# Side-chain edits in a minibinder against flagellar FliJ

The site on the flagellar protein FliJ from Nitrospina sp. poses a mixed chemical problem. Its helices expose aliphatic and aromatic side chains among acidic, basic and amide groups, so a binder has to cover nonpolar surface while leaving polar groups either a partner or access to water.

Target sequence: MAPEPWGDILMKFRLDSLLKLRTNQERLEQLGLAKIQAHLIKQQQELDVIDSGKRRSQASLKQKWSRPIQSDTLILYHNFERGLQANQEKQEKVVAATEEQAVAQRAELTEAMRKRRMLQILKEKEYLRLKKQEQKTETAFLDEIASNQWLMRSR

Starting design, a 92-residue helical minibinder: DEEEEKKDRLAQLAELGFDMIDFLVQVLEASSSSSGKSSKKKKFKKQLRRLRRSIEAIAASADGDGDLAASIALLRSIVQNLIRLFGKIFSQ

Computed backbone of the complex, before any changes:
């Protein structure tokens, strides 16, 4: 006896719905990762500017200090250098935190991809099972028709 | 003698001020424009341009006005303002 069509229709509907849900979840994780990666690039660029400013300040100081420098000017340079160092340390922490967020988000995306792919494989297997069952039922019907025609002819 | 030492001091402060302004402009240009921050960046850039012009005017007047001590004090104040502005820009 053929399986009930209501059970097959309900299973297909549930698999399609779950696949849509996991596809949307994967898309959201992809968007989340892209946002974090863009933020990381921006934060790294700001760190590079701070590092460049430190190098330029040190080179400028080295060039200018071939002559005597007034003590009050030296103090102002020192205060600027301390500000650069403090901001570099602050920005390094921001970059490190953003890198950690990217690692965590990549793990979330990988898991969402695995869940979607697992459902896709299940859906394909169920489709093939239903297709084989449909072919088997059709073949049995056609064989019955041919057998009946043979019996009618031999009478 | 003493006047030459004051001219050297004024030149050193002006060079420091220009170096700080150039760095702060680079920081502001490197920041990507985002809503809200764009108006603050324009405000900071305008303030930096005004301070640069002030340093240029003070340095140019060193030969003509003759009051180098007042020019040094004013330029020192501008450099201290730049250090404070540096803190504000990075606290955003």
């Amino acid at each position: 006896m053929a399986p009930e069509p209501w059970g097959d229709i309900l299973m297909k509907f549930r698999l399609d719905s779950l696949l849509k849900l996991r596809t949307n979840q994967e898309r959201l994780e992809q968007l989340g990762l892209a946002k974090i990666q863009a933020h990381l690039i921006k934060q790294q660029q700001e760190l590079d500017v701070i590092d460049s400013g430190k190098r330029r300040s040190q080179a400028s100081l080295k060039q200018k200090w071939s002559r005597p420098i007034q003590s009050d000017t030296l103090i102002l340079y020192h205060n600027f250098e301390r500000g650069l160092q403090a901001n570099q340390e602050k920005q390094e922490k921001v970059v490190a935190a953003t890198e950690e967020q990217a690692v965590a988000q990549r793990a979330e995306l990988t898991e969402a991809m695995r869940k979607r792919r697992m459902l896709q494989i299940l859906k394909e297997k169920e489709y093939l099972r239903l297709k084989k069952q449909e072919q088997k039922t059709e073949t049995a019907f056609l064989d019955e028709i041919a057998s009946n025609q043979w019996l009618m002819r031999s009478r | 003698d003493e006047e030459e030492e004051k001219k050297d001091r004024l030149a050193q402060l002006a060079e420091l001020g220009f170096d700080m302004i150039d760095f702060l402009v680079q920081v502001l240009e490197a920041s990507s424009s985002s809503s809200g921050k764009s108006s603050k960046k324009k405000k900071f850039k305008k303030q930096l341009r005004r301070l640069r012009r002030s340093i240029e005017a003070i340095a140019a007047s060193a030969d003509g006005d003759g009051d180098l001590a007042a020019s040094i004090a004013l330029l020192r104040s501008i450099v201290q303002n730049l250090i404070r502005l540096f803190g504000k820009i990075f606290s955003q």

All structures and outcomes described here are computational predictions assessed at the interface, not measurements. Each candidate is made from, and compared with, the best design so far, called the parent.

## 1. A14G/Q26K

A14G/Q26K, in helix 1, leaves predicted binding about the same, and the parent stays. Neither alanine nor glycine at binder position 14 keeps a contact with the target. Binder Q26 hydrogen-bonds to target R56, whereas lysine puts a like charge beside that arginine, and binder A30 also loses its contact with target V49. These changes look unfavorable, so the contacts do not explain the even result.

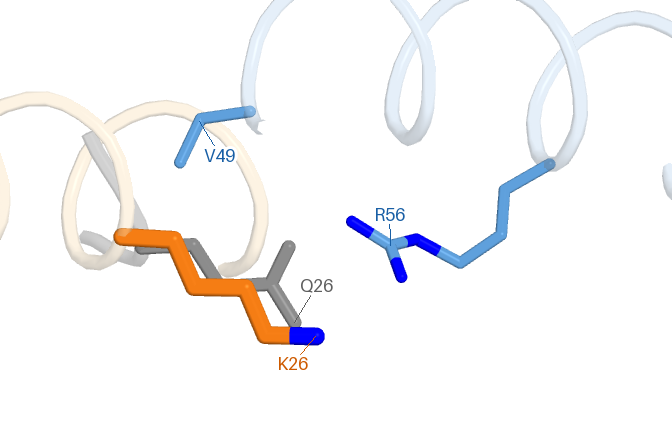
Q26K is shown with target V49 and R56, with the old side chain in gray, the new one in orange and target residues in blue. Each close-up shows one of several predicted models, with close polar atoms joined by dashes; the text follows the consensus of the predictions, so the two can differ.

## 2. K43R

K43R comes out level with the parent in the prediction and is not kept. This helix 2 position holds no lasting contact with the target as either residue, and the charge is conserved, which probably explains the tolerance. Binder F23 loses its contact with target V49 at no evident cost.

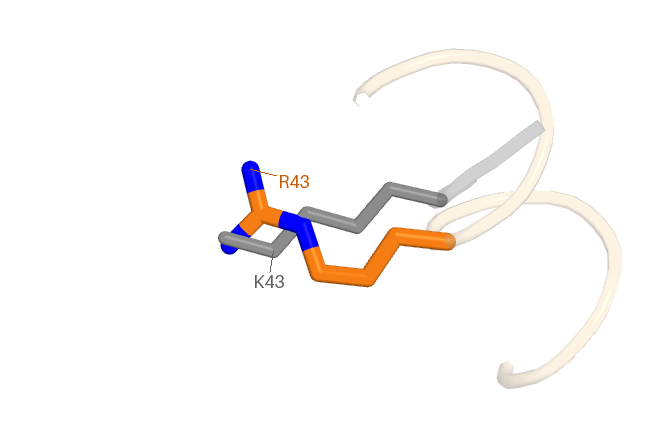
K43R is shown with no target residue near enough to draw.

## 3. V79Q

V79Q is predicted to diminish binding and is dropped. Binder V79, in helix 3, rests against target L76, while the candidate cannot be placed reliably on the target. A longer, polar amide is probably a poor substitute for valine against a leucine side chain, which offers it no hydrogen bond.

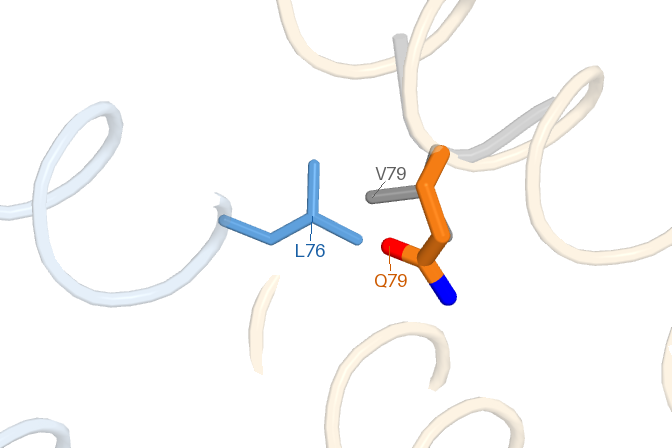
V79Q is shown beside target L76.

## 4. Q12K/R76K

With Q12K/R76K the modelled interaction gets weaker, so the parent stands. Binder Q12, in helix 1, hydrogen-bonds to the backbone of target loop residues P68 and Q70 and touches I69. Binder R76, in helix 3, forms a salt bridge and a backbone hydrogen bond with target D72 and lies against target L76. The lysines' contacts are uncertain. Lost hydrogen bonds or added positive charge near target K64 and R67 could be responsible, but the two edits cannot be separated.

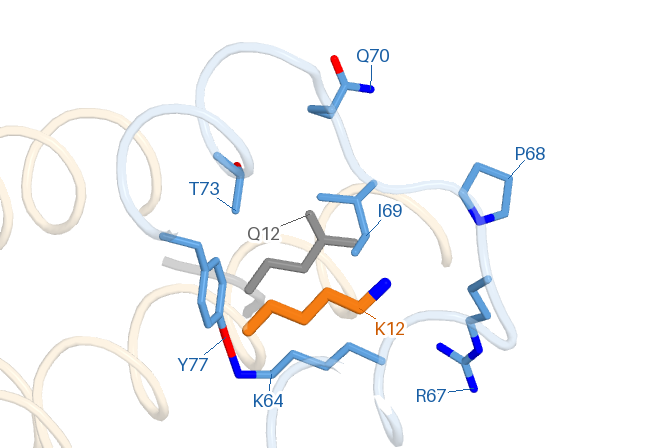
Q12K is shown with target residues including K64, R67, P68, I69 and Q70.

## 5. D19Q/F86E

The modelled interface deteriorates sharply with D19Q/F86E, and both edits are discarded. Binder D19, in helix 1, hydrogen-bonds to target S60 and pairs with target K64. Binder F86, in helix 3, sits against target F80, G83, L84 and N87. No dependable arrangement emerges for the candidate. Putting a carboxylate on a largely nonpolar patch is probably costly, although removing the D19 charge may also contribute.

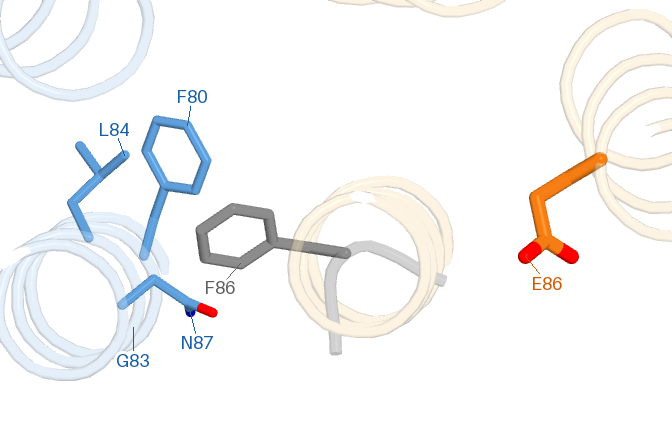
F86E is laid onto the earlier design's pose, with target F80, G83, L84 and N87.

## 6. E15D

E15D makes no clear difference to predicted binding and is not adopted. Binder E15, in helix 1, lies against target K64 and forms a salt bridge with it. Aspartate, one methylene shorter, keeps the contact but loses the bridge, suggesting that this particular ion pair contributes little.

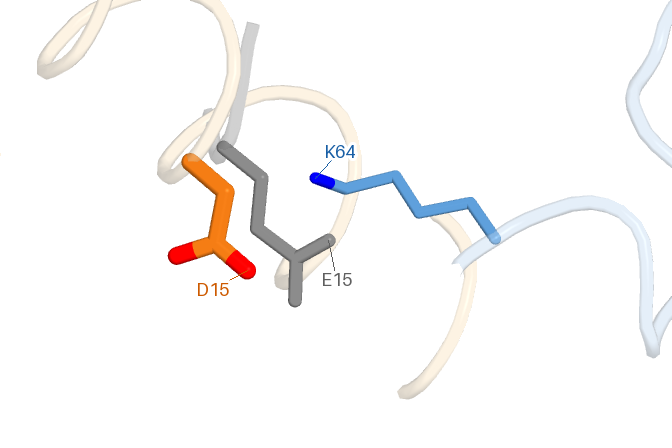
E15D is shown next to target K64.

## 7. L13W/F90Y

L13W/F90Y comes out far behind in the prediction and is rejected. Binder L13, in helix 1, only grazes target T73 and L76, while binder F90, in helix 3, contacts target I50 and N87. Where the new rings would sit is unclear. Tryptophan may be too bulky for the space, or the tyrosine hydroxyl may be buried without a partner, and neither edit is tested alone.

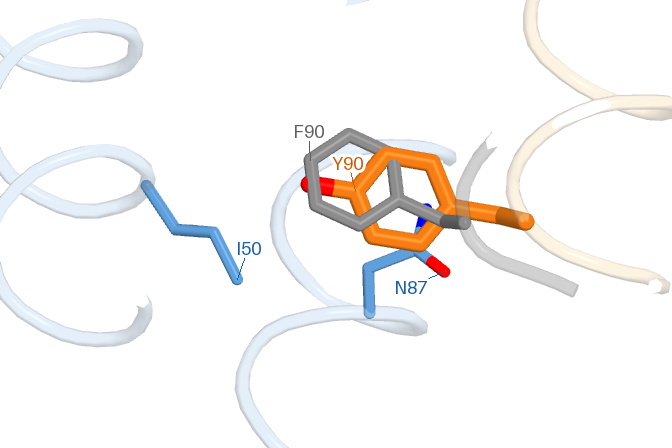
F90Y is shown with target I50 and N87.

## 8. R76M/V79I

The modelled interaction holds steady with R76M/V79I, and the parent is retained. Methionine gives up the salt bridge and hydrogen bond to target D72 but still lies against target D72 and L76, and isoleucine keeps valine's contact with that leucine. Elsewhere, binder Q12 gains packing against target K64 as binder E15 loses it, and binder F90 leaves target I50. A positive charge at binder position 76 therefore seems dispensable, at least when both positions supply nonpolar contact.

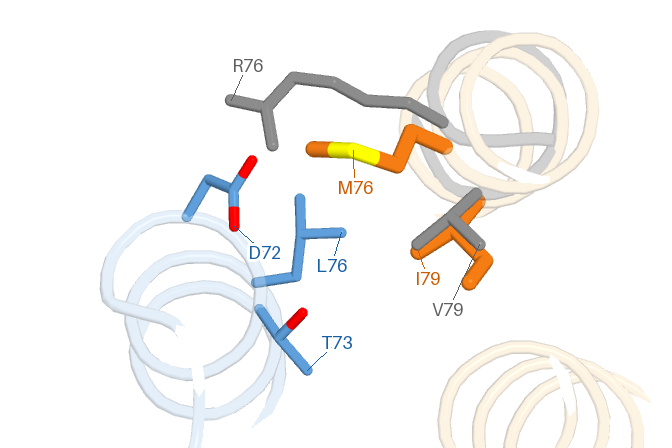
R76M and V79I are shown with target D72, T73 and L76.

## 9. E15D/A30S

E15D/A30S is predicted to bind about as well as the parent and is not carried forward. This time binder D15 keeps both the contact and the salt bridge with target K64, so the shorter acid can evidently reach. Further along helix 1, binder A30 rests on target V49, whereas serine only brushes target E46 and V49. The small alanine contact appears to be worth little.

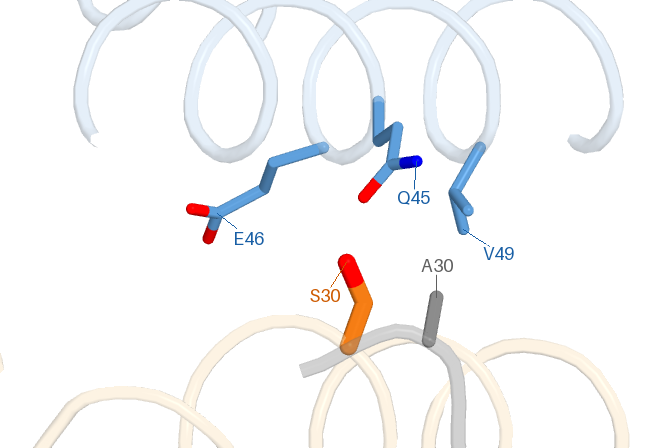
A30S is shown with target Q45, E46 and V49.

## 10. L16R/D22L

L16R/D22L, both in helix 1, makes the modelled interaction much weaker and is set aside. Binder L16 nestles against target L76 and Y77, while binder D22 has only marginal contact with target R56. The candidate has no trustworthy placement. A charge in place of the well-packed leucine is the likelier cause, though losing an acid near target R56 could also matter.

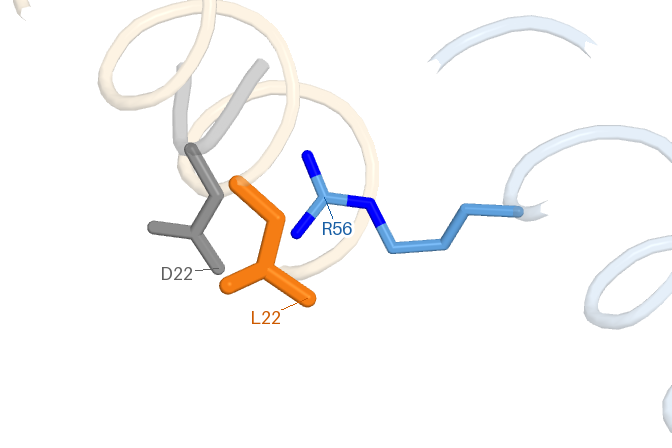
D22L is laid onto the earlier design's pose, beside target R56.

## 11. L16K

L16K alone is predicted to diminish binding greatly, and the parent remains. The edit removes the leucine that meets target L76 and Y77, and the lysine's contacts cannot be assigned with confidence. This isolates binder position 16 as sensitive. Burying a charge against nonpolar side chains means stripping water from it without compensation, which would fit both this result and the preceding arginine candidate.

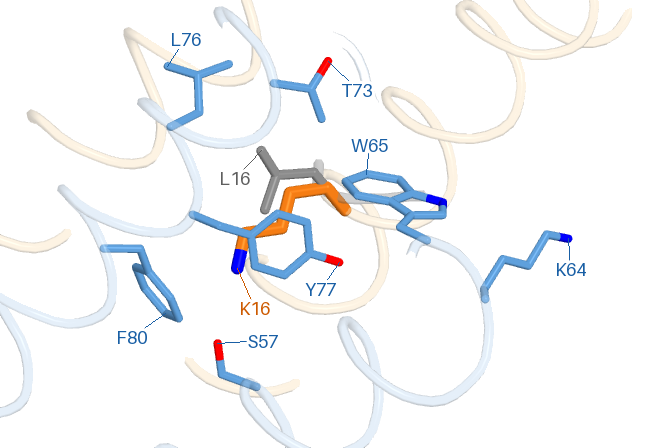
L16K is shown with target residues including T73, L76, Y77 and F80.

## 12. R76E

R76E comes out behind in the prediction and is not kept. The parent's arginine pairs with target D72 and touches target L76, whereas the glutamate's position is unresolved. Since neutral methionine is tolerated here alongside V79I, repulsion from target D72 or poorer nonpolar contact is a more plausible cause than loss of the salt bridge alone.

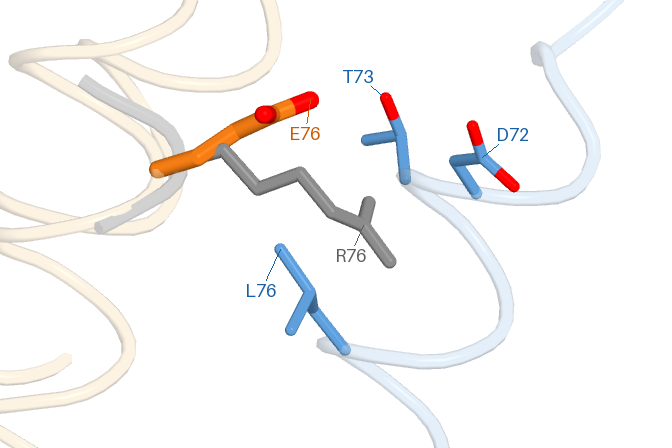
R76E is shown with target D72, T73 and L76.

## 13. R9H/A30V

The modelled interface improves greatly with R9H/A30V, which becomes the parent. The edits lie toward opposite ends of helix 1. Binder H9 keeps arginine's contact with target Q70 and trades the salt bridge with target D72 for hydrogen bonds to target D72 and T73. Binder V30 reaches target Q45, E46 and V49, where alanine meets only V49. The compact imidazole may suit the polar cluster, and the branched valine may cover more of the target helix, but neither edit can be credited separately.

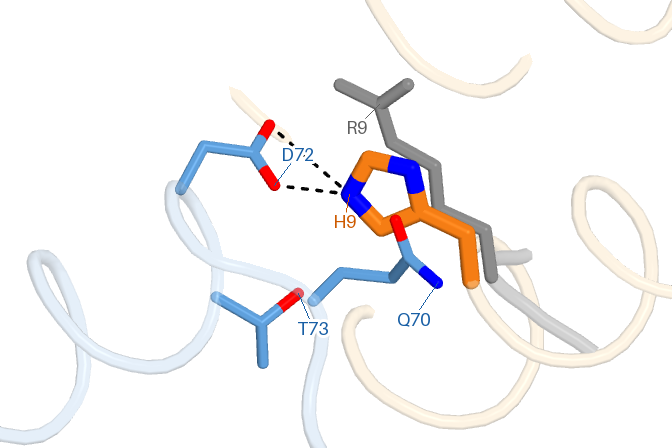
R9H is shown with target Q70, D72 and T73.

## 14. S34M

S34M ties with the new parent in the prediction and is left out. Binder S34, in a loop, touches target K42 and hydrogen-bonds to it, while methionine keeps only the contact. The bond may be worth little, or contact with the lysine's hydrocarbon stem may offset its loss.

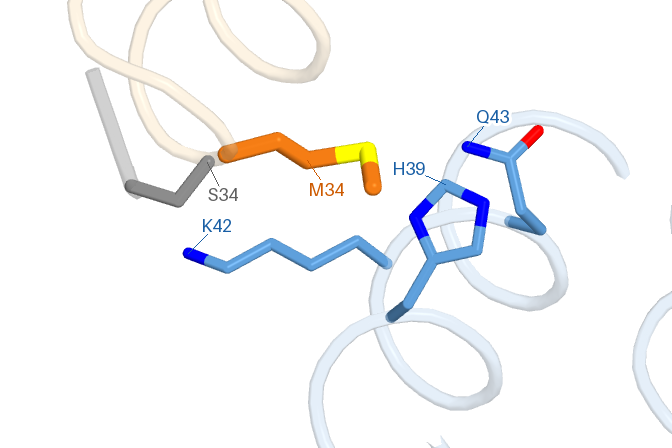
S34M is shown with target H39, K42 and Q43.

## 15. I83Q

I83Q is predicted to boost binding and joins R9H/A30V in the parent. Binder I83, in helix 3, makes only glancing contact with target L76, N79 and F80. Glutamine forms a hydrogen bond to the backbone of target L76. The gain plausibly comes from replacing an underused nonpolar side chain with an amide long enough to find a polar partner.

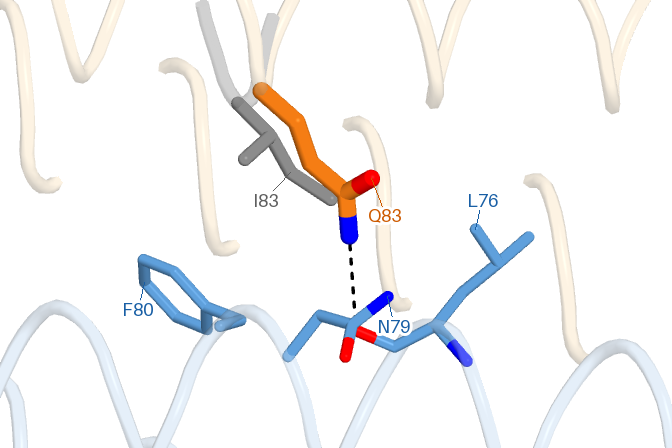
I83Q is shown with target L76, N79 and F80.

## 16. Q12D

With Q12D the modelled interaction gets stronger, and the edit is kept. In the current parent, binder Q12 contacts target W65 and I69 and hydrogen-bonds to the backbone of target P68. Aspartate instead lies against target K64 and forms salt bridges with target K64 and R67. Charge complementarity is the likely reason, consistent with the predicted loss for Q12K/R76K.

Other contacts shift as well. Binder D19 gains contact with target R56, and binder Q26 with target V49. Binder E4 loses its salt bridge with target R67, and binder F23 its contact with target G53.

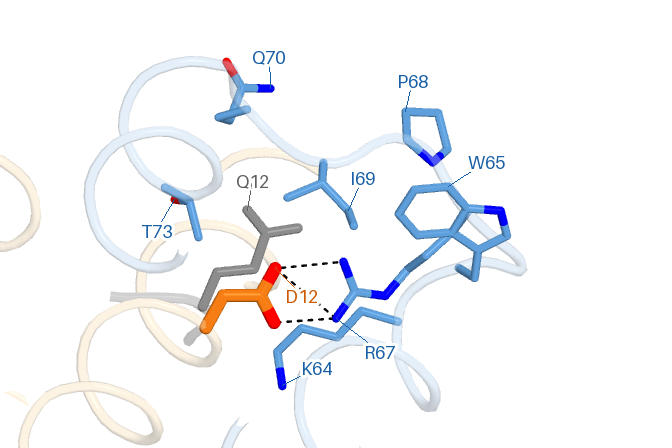
Q12D is shown with target residues including K64, W65, R67, P68 and I69.

## The resulting design and what the target favors

The best design overall is R9H/Q12D/A30V/I83Q. It comes out far ahead of the start in the prediction, and its interface is modelled with confidence.

Final sequence: DEEEEKKDHLADLAELGFDMIDFLVQVLEVSSSSSGKSSKKKKFKKQLRRLRRSIEAIAASADGDGDLAASIALLRSIVQNLQRLFGKIFSQ

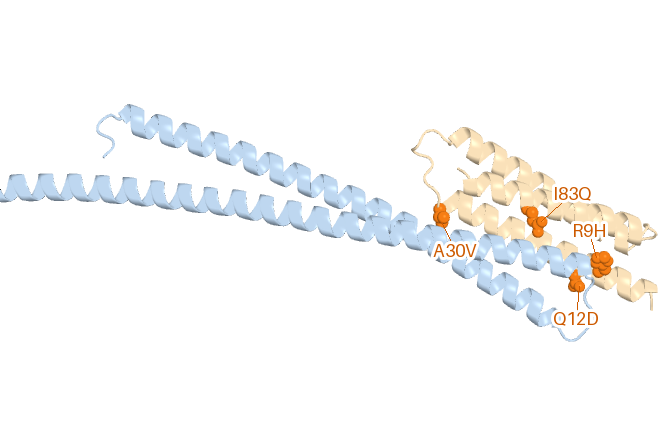
The whole final complex is shown with the target in pale blue, the binder in pale orange and the side chains that differ from the start as orange spheres.

The predictions favor a nonpolar center supplied by binder helices 1 and 3. Binder L16 and V79 cover target L76, with L16 also meeting target Y77, while binder M20, F23 and F86 gather around target F80. Single edits support keeping aliphatic side chains at binder positions 16 and 79. The case for F86, and for F90 against target N87, rests on paired edits, and that for M20 and F23 on contacts alone.

Around this center, the predictions favor acids at binder positions 12, 15, 19 and 22, facing target R56, K64 and R67, with the most direct evidence at position 12. They also favor binder H9, hydrogen-bonded to target D72 and T73, together with binder V30 against target Q45, E46 and V49. Glutamine is preferred to isoleucine at binder position 83, although in the final model it rests against target N79 and its backbone hydrogen bond is no longer seen.

The changes to avoid, by these predictions, are a positive charge at binder position 16, a polar amide at 79 and an acid at 76, opposite target D72. Q12K/R76K, D19Q/F86E and L13W/F90Y are disfavored as pairs, with the share of each edit unresolved.